# A nanobody against TfmS, side chain by side chain

The target, TfmS from Pseudomonadota (possibly a single domain of the protein): MAKLKLNPEPTFKADVPVPVPGAGPVKVKFTFKWRKRDEIVDWLESAKDMTDAEIIMDSAIGWELDDEFNAENAERLCNTYTGAGREFVNTYLDELRGVRTKN

The starting nanobody: QVQLVESGGGLVRTGGSLRLSCAASGSVSGIFEVKWYRQAPGLQREWIATISLIPGTNYASSVEGRFTGSRENEETVYLYLNNLEPEDTAVYYCEVFLIETFATYWGQGTQVTVSS

The predicted pose of the binder on its target:
Amino acid sequence: MAKLKLNPEPTFKADVPVPVPGAGPVKVKFTFKWRKRDEIVDWLESAKDMTDAEIIMDSAIGWELDDEFNAENAERLCNTYTGAGREFVNTYLDELRGVRTKN
Amino acid sequence: QVQLVESGGGLVRTGGSLRLSCAASGSVSGIFEVKWYRQAPGLQREWIATISLIPGTNYASSVEGRFTGSRENEETVYLYLNNLEPEDTAVYYCEVFLIETFATYWGQGTQVTVSS
Repeated sequence: MAKLKLNPEPTFKADVPVPVPGAGPVKVKFTFKWRKRDEIVDWLESAKDMTDAEIIMDSAIGWELDDEFNAENAERLCNTYTGAGREFVNTYLDELRGVRTKN
Repeated sequence: QVQLVESGGGLVRTGGSLRLSCAASGSVSGIFEVKWYRQAPGLQREWIATISLIPGTNYASSVEGRFTGSRENEETVYLYLNNLEPEDTAVYYCEVFLIETFATYWGQGTQVTVSS
């Protein structure tokens, strides 16, 4: 898909490499909210006061896990896999800033 | 006026320690993320650490446990290099993402030399 739109889709998908102790990263596909530059700047200021699970619920609308996407399960994800929140944010910011590792 | 000041390199013996810094001057409250890289002669530039407001700090396996990133304030980020080995000899670079400009900047690099 190469055509640029000034009003892009409200979301995009990307894989988050969630660290799993003893097994290495497992990719989990999230559906992220598309944020424009000024929205990213505002989000960065607010996100510093959020927990990892709150950031996920604020910045995504879904994931490709069998479990329902909701606040309880986002908290469970971040508590169970302590690197999940970090990798979620890294992936999100890399995609929004245009840092593309698969090209 | 944003001015980035990279410092802290030098000559040190094996087992020694150094503190590198990346700092913005001029009252910039906007360093969101500092990534540290190093490049030894003849090798490709290697990522070694990321220090950020969110999600936080992480390290390459080659330096984990020996190098520690620390955010002093919104203007200054340190990288503490401990238990240095000759293989750590390289030019160390910081890449700084500033919220205010929504852009990344590179430092000039600071030489770290570890003698036997």

The site was a largely helical surface of TfmS, where nonpolar side chains lay among arginines. In the binder's CDR1, Phe32 rested against target Leu44 and Leu93, and Glu33 formed a salt bridge with target Arg97. In CDR2, Ile54 met target Trp43, Ala47 and Val89, while Pro55 met target Arg86, Val89 and Asn90. In CDR3, Phe97 lay against target Arg97, Thr101 made a backbone hydrogen bond to target Arg37, and Phe102 covered target Arg37 and Ile40.

All structures and binding effects described here were computed, and none was measured. Residues are numbered sequentially along each chain, without an antibody numbering scheme. Every mutation was in the binder, and each mutant was built on and compared with the best design so far.

## CDR3 and CDR1 along the Arg37–Lys48 stretch

Phe102Glu, placed in the starting design, shifted predicted binding unfavorably. The phenylalanine had lain against target Arg37 and Ile40, whereas the glutamate mutant could not be positioned reliably. A nearby arginine might seem to invite an acid, but its long hydrocarbon stem also offers a nonpolar surface, and losing cover for that surface probably mattered more. Phe102 stayed.

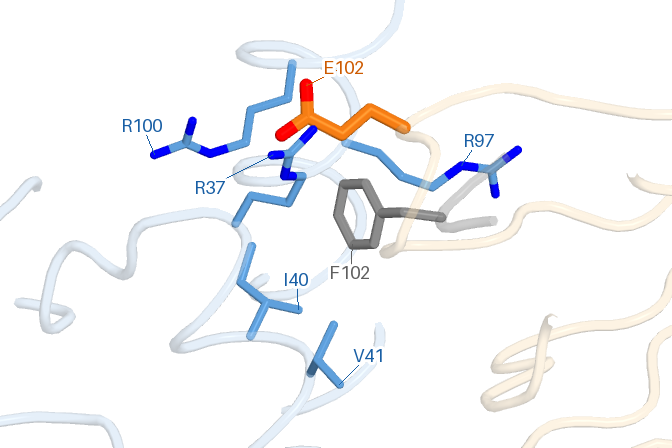
Phe102Glu near target Arg37, Ile40, Val41 and Arg97, with the old side chain in gray, the new one in orange and target residues in blue. In every panel, a dashed line is a polar contact in that particular model; the description keeps to bonds found in a majority of the models.

The binder was next altered by Gly30Glu, and its modelled grip stayed about as it was. Glycine had made no lasting contact. Glutamate formed a salt bridge with target Lys48 but also approached the negative charge of target Glu45, so attraction and repulsion may have offset each other. The mutation was not adopted here.

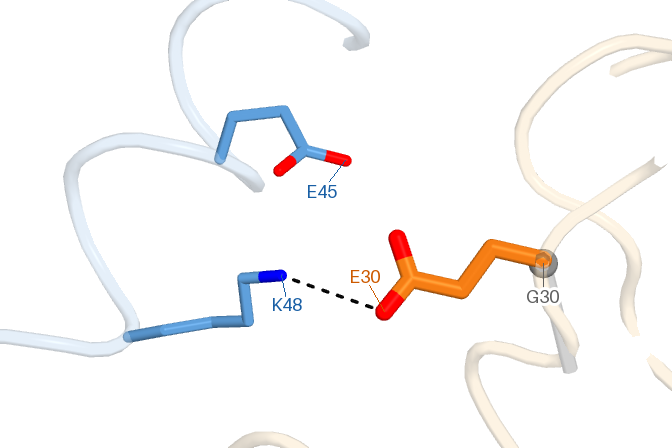
Gly30Glu beside target Glu45 and Lys48.

## CDR2 and its partners in CDR3

With Ile54Asn/Phe97Leu included, the binder was predicted to track the best design so far closely. Asn54 traded isoleucine's nonpolar contacts for hydrogen bonds to the target backbone at Ala47 and Met50, plus contact with target Ile55. Leu97 only grazed target Leu93 and Arg97. The whole binder shifted, bringing its Ile99 against target Leu44 and Glu45 and its Phe102 from target Arg37 to Leu93, while the Glu33 salt bridge broke. Gains and losses apparently balanced, and neither mutation was kept.

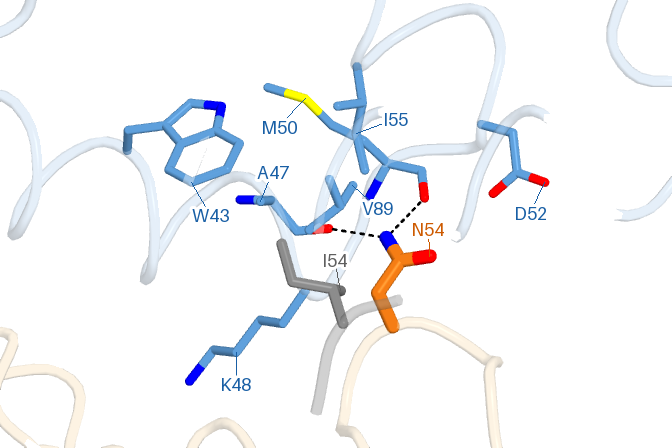
Ile54Asn among target Trp43, Ala47, Met50, Ile55 and Val89.

Asn58Tyr/Phe102Leu improved predicted affinity. Tyr58 lay against target Arg86, which asparagine had hardly reached. Leu102 kept the contacts with target Arg37 and Ile40, added Val41, and made a backbone hydrogen bond to target Arg97. Binder Ile54 and Ile99 gained contact with target Ile55 and Leu44, respectively, although the Glu33 salt bridge and Pro55's contact with target Val89 were lost. Broader nonpolar contact plausibly explained the gain, but the two mutations could not be credited separately. Both were carried forward.

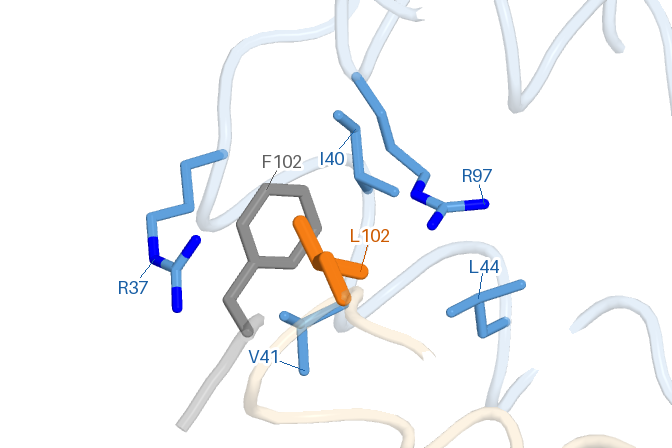
Phe102Leu with target Arg37, Ile40, Val41 and Arg97.

Modelled engagement of the target by the Pro55Tyr mutant persisted essentially unchanged. Proline had by now touched only target Arg86. Tyrosine spread across target Gly85, Arg86 and Val89 and hydrogen-bonded to the Gly85 backbone. However, neighboring binder Ile54 lost target Trp43, Lys48 and Val89, which may have cancelled the benefit. Pro55 remained.

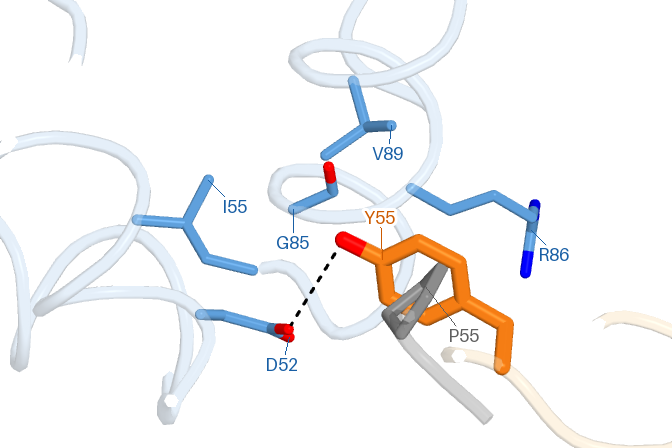
Pro55Tyr facing target Gly85, Arg86 and Val89.

The Leu53Ser/Pro55Phe/Ile99Leu mutant behaved computationally as an improved binder. Ser53 still contacted target Lys48, as leucine had. Phe55 covered target Gly85, Arg86 and Val89, where glycine's lack of a side chain probably left room for a ring. Leu99 reached target Val41 and Glu45 as well as Leu44. Binder Phe32 also gained target Lys48 and binder Phe97 gained target Leu44, while Ile54 gave up target Trp43, Lys48 and Ile55. All three mutations were kept, with their individual contributions unresolved.

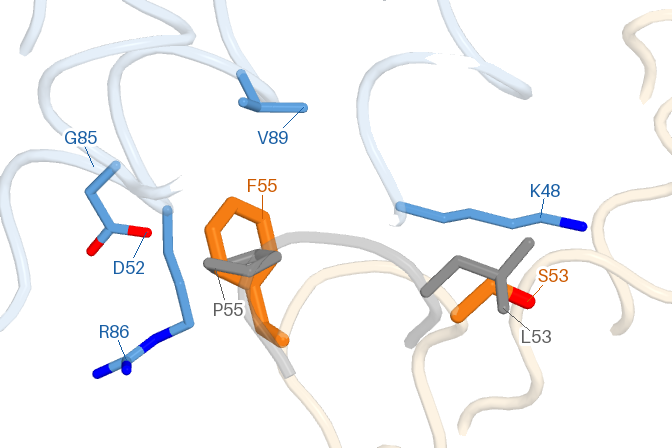
Pro55Phe and Leu53Ser with target Lys48, Gly85, Arg86 and Val89.

## Around target Leu44 and its neighbors

Introducing Phe32Tyr/Phe97Leu/Glu100Arg moved computed binding in an unfavorable direction. Tyr32 retained target Leu44 and Lys48 and added a hydrogen bond to the Leu44 backbone. Binder Arg100 made a backbone hydrogen bond to target Arg37, which glutamate had only brushed, and met target Val41. Leu97, however, lost the ring's contact with target Leu44 and scarcely reached Leu93 or Arg97. That loss was a plausible cause, though not an isolated one. The mutant was set aside.

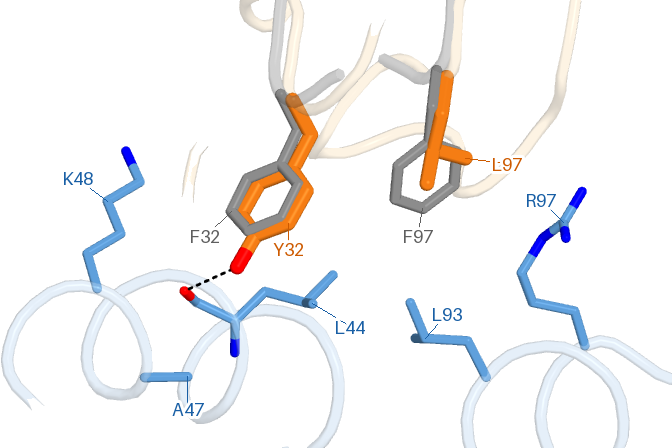
Phe32Tyr and Phe97Leu near target Leu44, Lys48, Leu93 and Arg97.

The binder was then altered by Ile54Met, which loosened its predicted grip. Isoleucine had contacted only target Ala47, and methionine added target Ile55 and Val89. The contacts therefore did not explain the result, a reminder that touching more need not mean fitting better. Ile54 stayed.

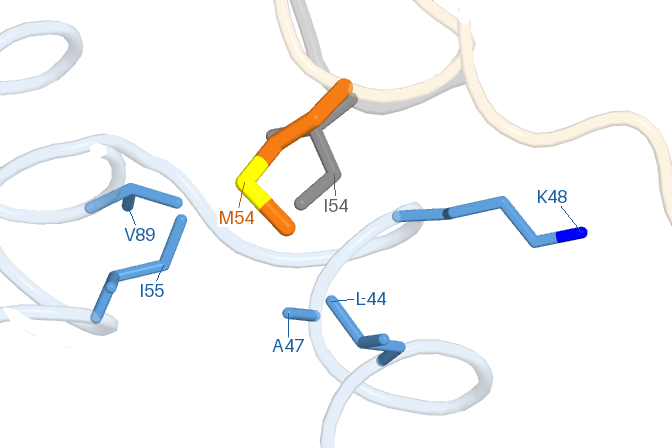
Ile54Met with target Ala47, Ile55 and Val89.

Carrying Ser53Gly/Leu102Val, the binder was expected to underperform the best design so far. Gly53 all but lost target Lys48. The shorter Val102 still met target Arg37, Ile40 and Arg97, but lacked leucine's contact with Val41 and its backbone hydrogen bond. Either shortening could have been responsible, and both were discarded.

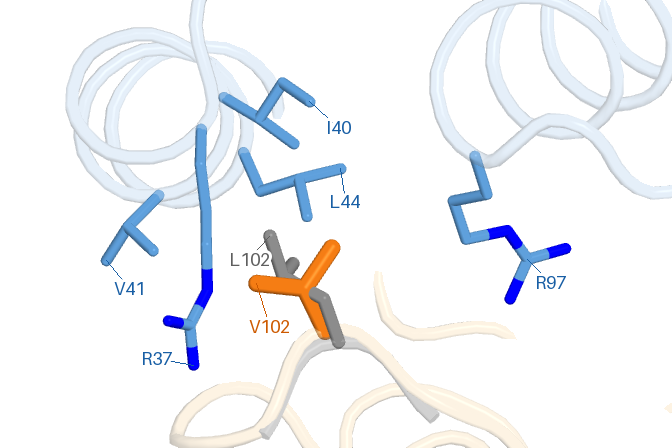
Leu102Val beside target Arg37, Ile40, Val41 and Arg97.

## Charged residues at the rim

Gly30Glu, tried on the current background, improved predicted affinity. As before, glutamate replaced a residue with no stable contact, paired with target Lys48 and sat near target Glu45. These contacts did not reveal why the outcome differed, although the intervening mutations may have positioned the loop more favorably. Glu30 was carried forward.

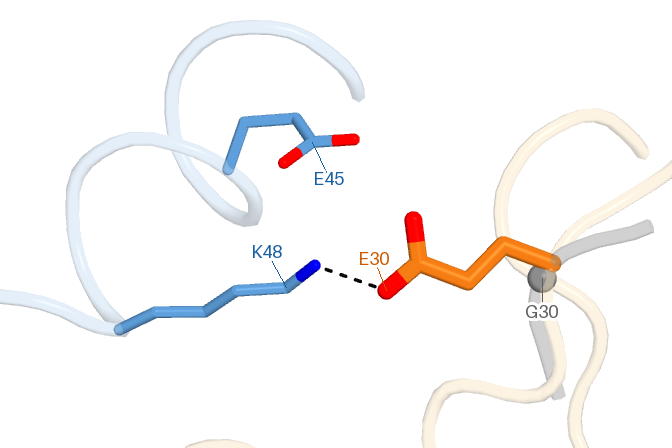
Gly30Glu with target Glu45 and Lys48.

Computed engagement by the Val34Ala/Thr104Asp mutant intensified. Neither valine nor alanine at binder position 34 contacted the target consistently. Asp104 formed a salt bridge with target Arg97, which threonine had only skimmed. This charge pair was the likelier explanation, but an indirect effect of Ala34 could not be excluded. Both mutations were kept.

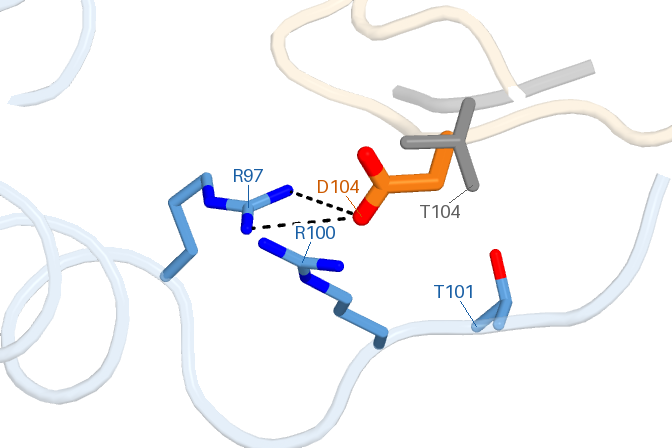
Thr104Asp near target Arg97, Arg100 and Thr101.

The Glu100Lys mutant was modelled as roughly equivalent to the best design so far. Binder Glu100 had by now formed a backbone hydrogen bond to target Arg37, whereas lysine made only glancing contact with target Arg37, Val41 and Glu45. Since reversing the charge mattered so little, this side chain probably contributed little. Glu100 was retained.

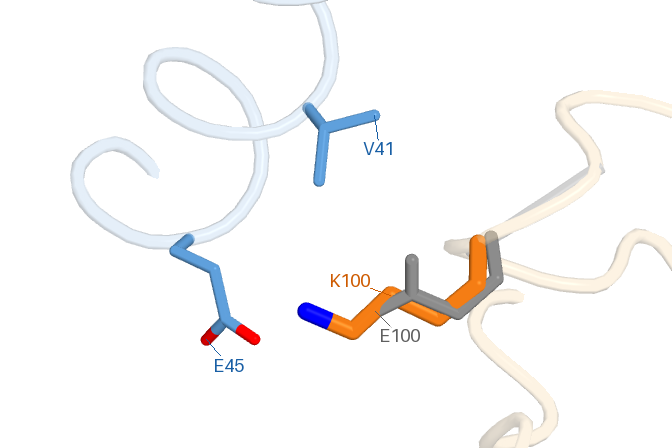
Glu100Lys near target Val41 and Glu45.

## The nonpolar body of the interface

Leu102Ser, placed in the best design so far, shifted predicted binding very unfavorably. Leucine had covered target Arg37, Ile40 and Val41 and made a backbone hydrogen bond to Arg97. Serine hardly reached any of them, and binder Glu100 lost its hydrogen bond to target Arg37 too. As a single mutation, this was direct support for a sizeable nonpolar side chain here, consistent with the glutamate and valine results. Leu102 stayed.

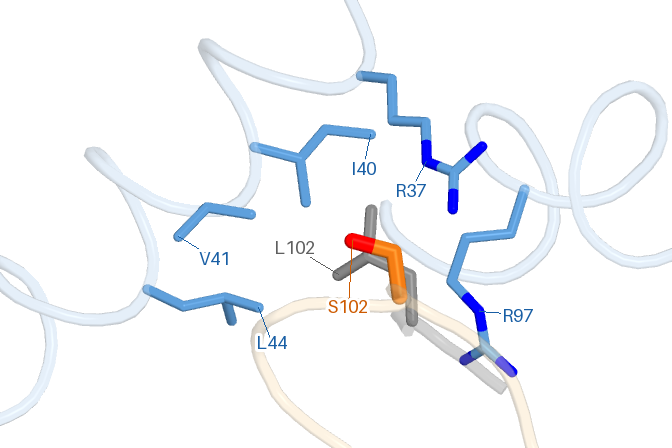
Leu102Ser among target Arg37, Ile40, Val41 and Arg97.

The binder was altered by Phe32Tyr/Phe97Leu, and its modelled grip slackened. Tyr32 again kept phenylalanine's contacts and hydrogen-bonded to the backbone of target Leu44. Phe97 had come to span target Leu44, Leu93 and Arg97, but leucine held only Arg97. The pair was thus unfavorable even without a mutation at binder position 100. Lost nonpolar contact was a reasonable explanation, though Phe97Leu had been tolerated alongside Ile54Asn in a shifted pose, and the tyrosine hydroxyl may have carried its own cost. Neither mutation was kept.

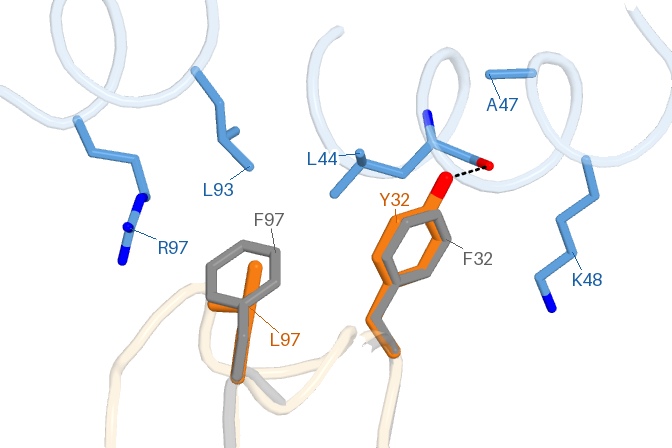
Phe32Tyr and Phe97Leu with target Leu44, Ala47, Lys48, Leu93 and Arg97.

With Phe55Leu/Phe97Val, the binder was predicted to fall far short of the best design so far. Leu55 retained target Arg86 and Val89 but lost Asp52 and Gly85, which the ring had reached. Val97 retained only target Arg97. Binder Phe32 moved from target Lys48 toward Leu93, Ile54 gained target Val89, and Leu102 lost target Arg37. Smaller aliphatic groups apparently could not replace both broad rings, and the mutant was dropped.

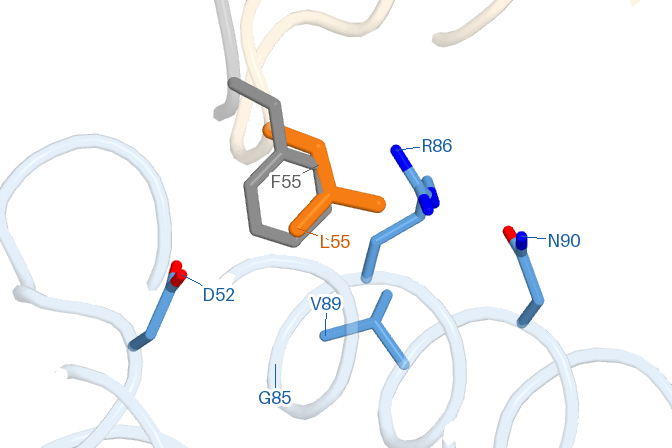
Phe55Leu with target Asp52, Gly85, Arg86 and Val89.

Phe32Tyr/Phe97Leu/Glu100Tyr weakened predicted affinity. Tyr100 preserved the backbone hydrogen bond to target Arg37, met target Val41 and hydrogen-bonded to target Glu45. Tyr32 again bonded to the target Leu44 backbone, while Leu97 again lost target Leu44 and Leu93. The added contacts at position 100 evidently did not make up for the other two mutations, and none of the three was kept.

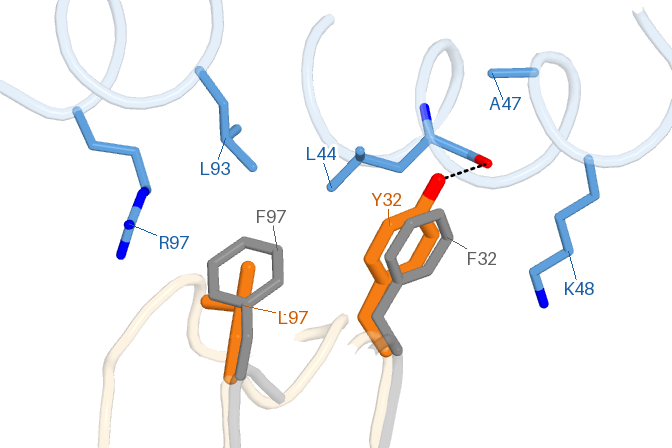
Phe32Tyr and Phe97Leu against target Leu44, Lys48, Leu93 and Arg97.

## The whole interface

The best design overall carried Gly30Glu/Val34Ala/Leu53Ser/Pro55Phe/Asn58Tyr/Ile99Leu/Phe102Leu/Thr104Asp. It was predicted to bind far better than the starting nanobody, although its modelled interface was only moderately certain.

Its sequence: QVQLVESGGGLVRTGGSLRLSCAASGSVSEIFEAKWYRQAPGLQREWIATISSIFGTYYASSVEGRFTGSRENEETVYLYLNNLEPEDTAVYYCEVFLLETLADYWGQGTQVTVSS

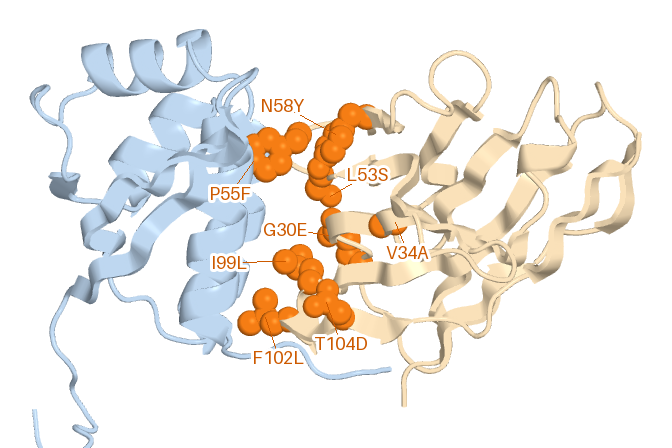
The final complex, with the target in pale blue, the binder in pale orange and side chains that differ from the start as orange spheres.

The predictions favored broad nonpolar coverage of this helical surface. The clearest case was binder Leu102 over target Arg37, Ile40 and Val41. Mostly from combined mutants, they also favored binder Phe97 across target Leu44, Leu93 and Arg97, Phe55 over target Gly85 and Val89, and Tyr58 against target Arg86, with Phe32 and Leu99 flanking target Leu44.

Around that core, they favored acids facing the target's basic residues: binder Asp104 at target Arg97 and, depending on the background, Glu30 at target Lys48. Binder position 100 tolerated either charge.

The changes to avoid, on these predictions, were small or charged side chains at binder position 102, methionine at 54, shrinking the rings at 55 and 97 together, and pairing Tyr32 with Leu97. Extra hydrogen bonds did not rescue the mutants that gave up nonpolar contact at position 97 in this pose.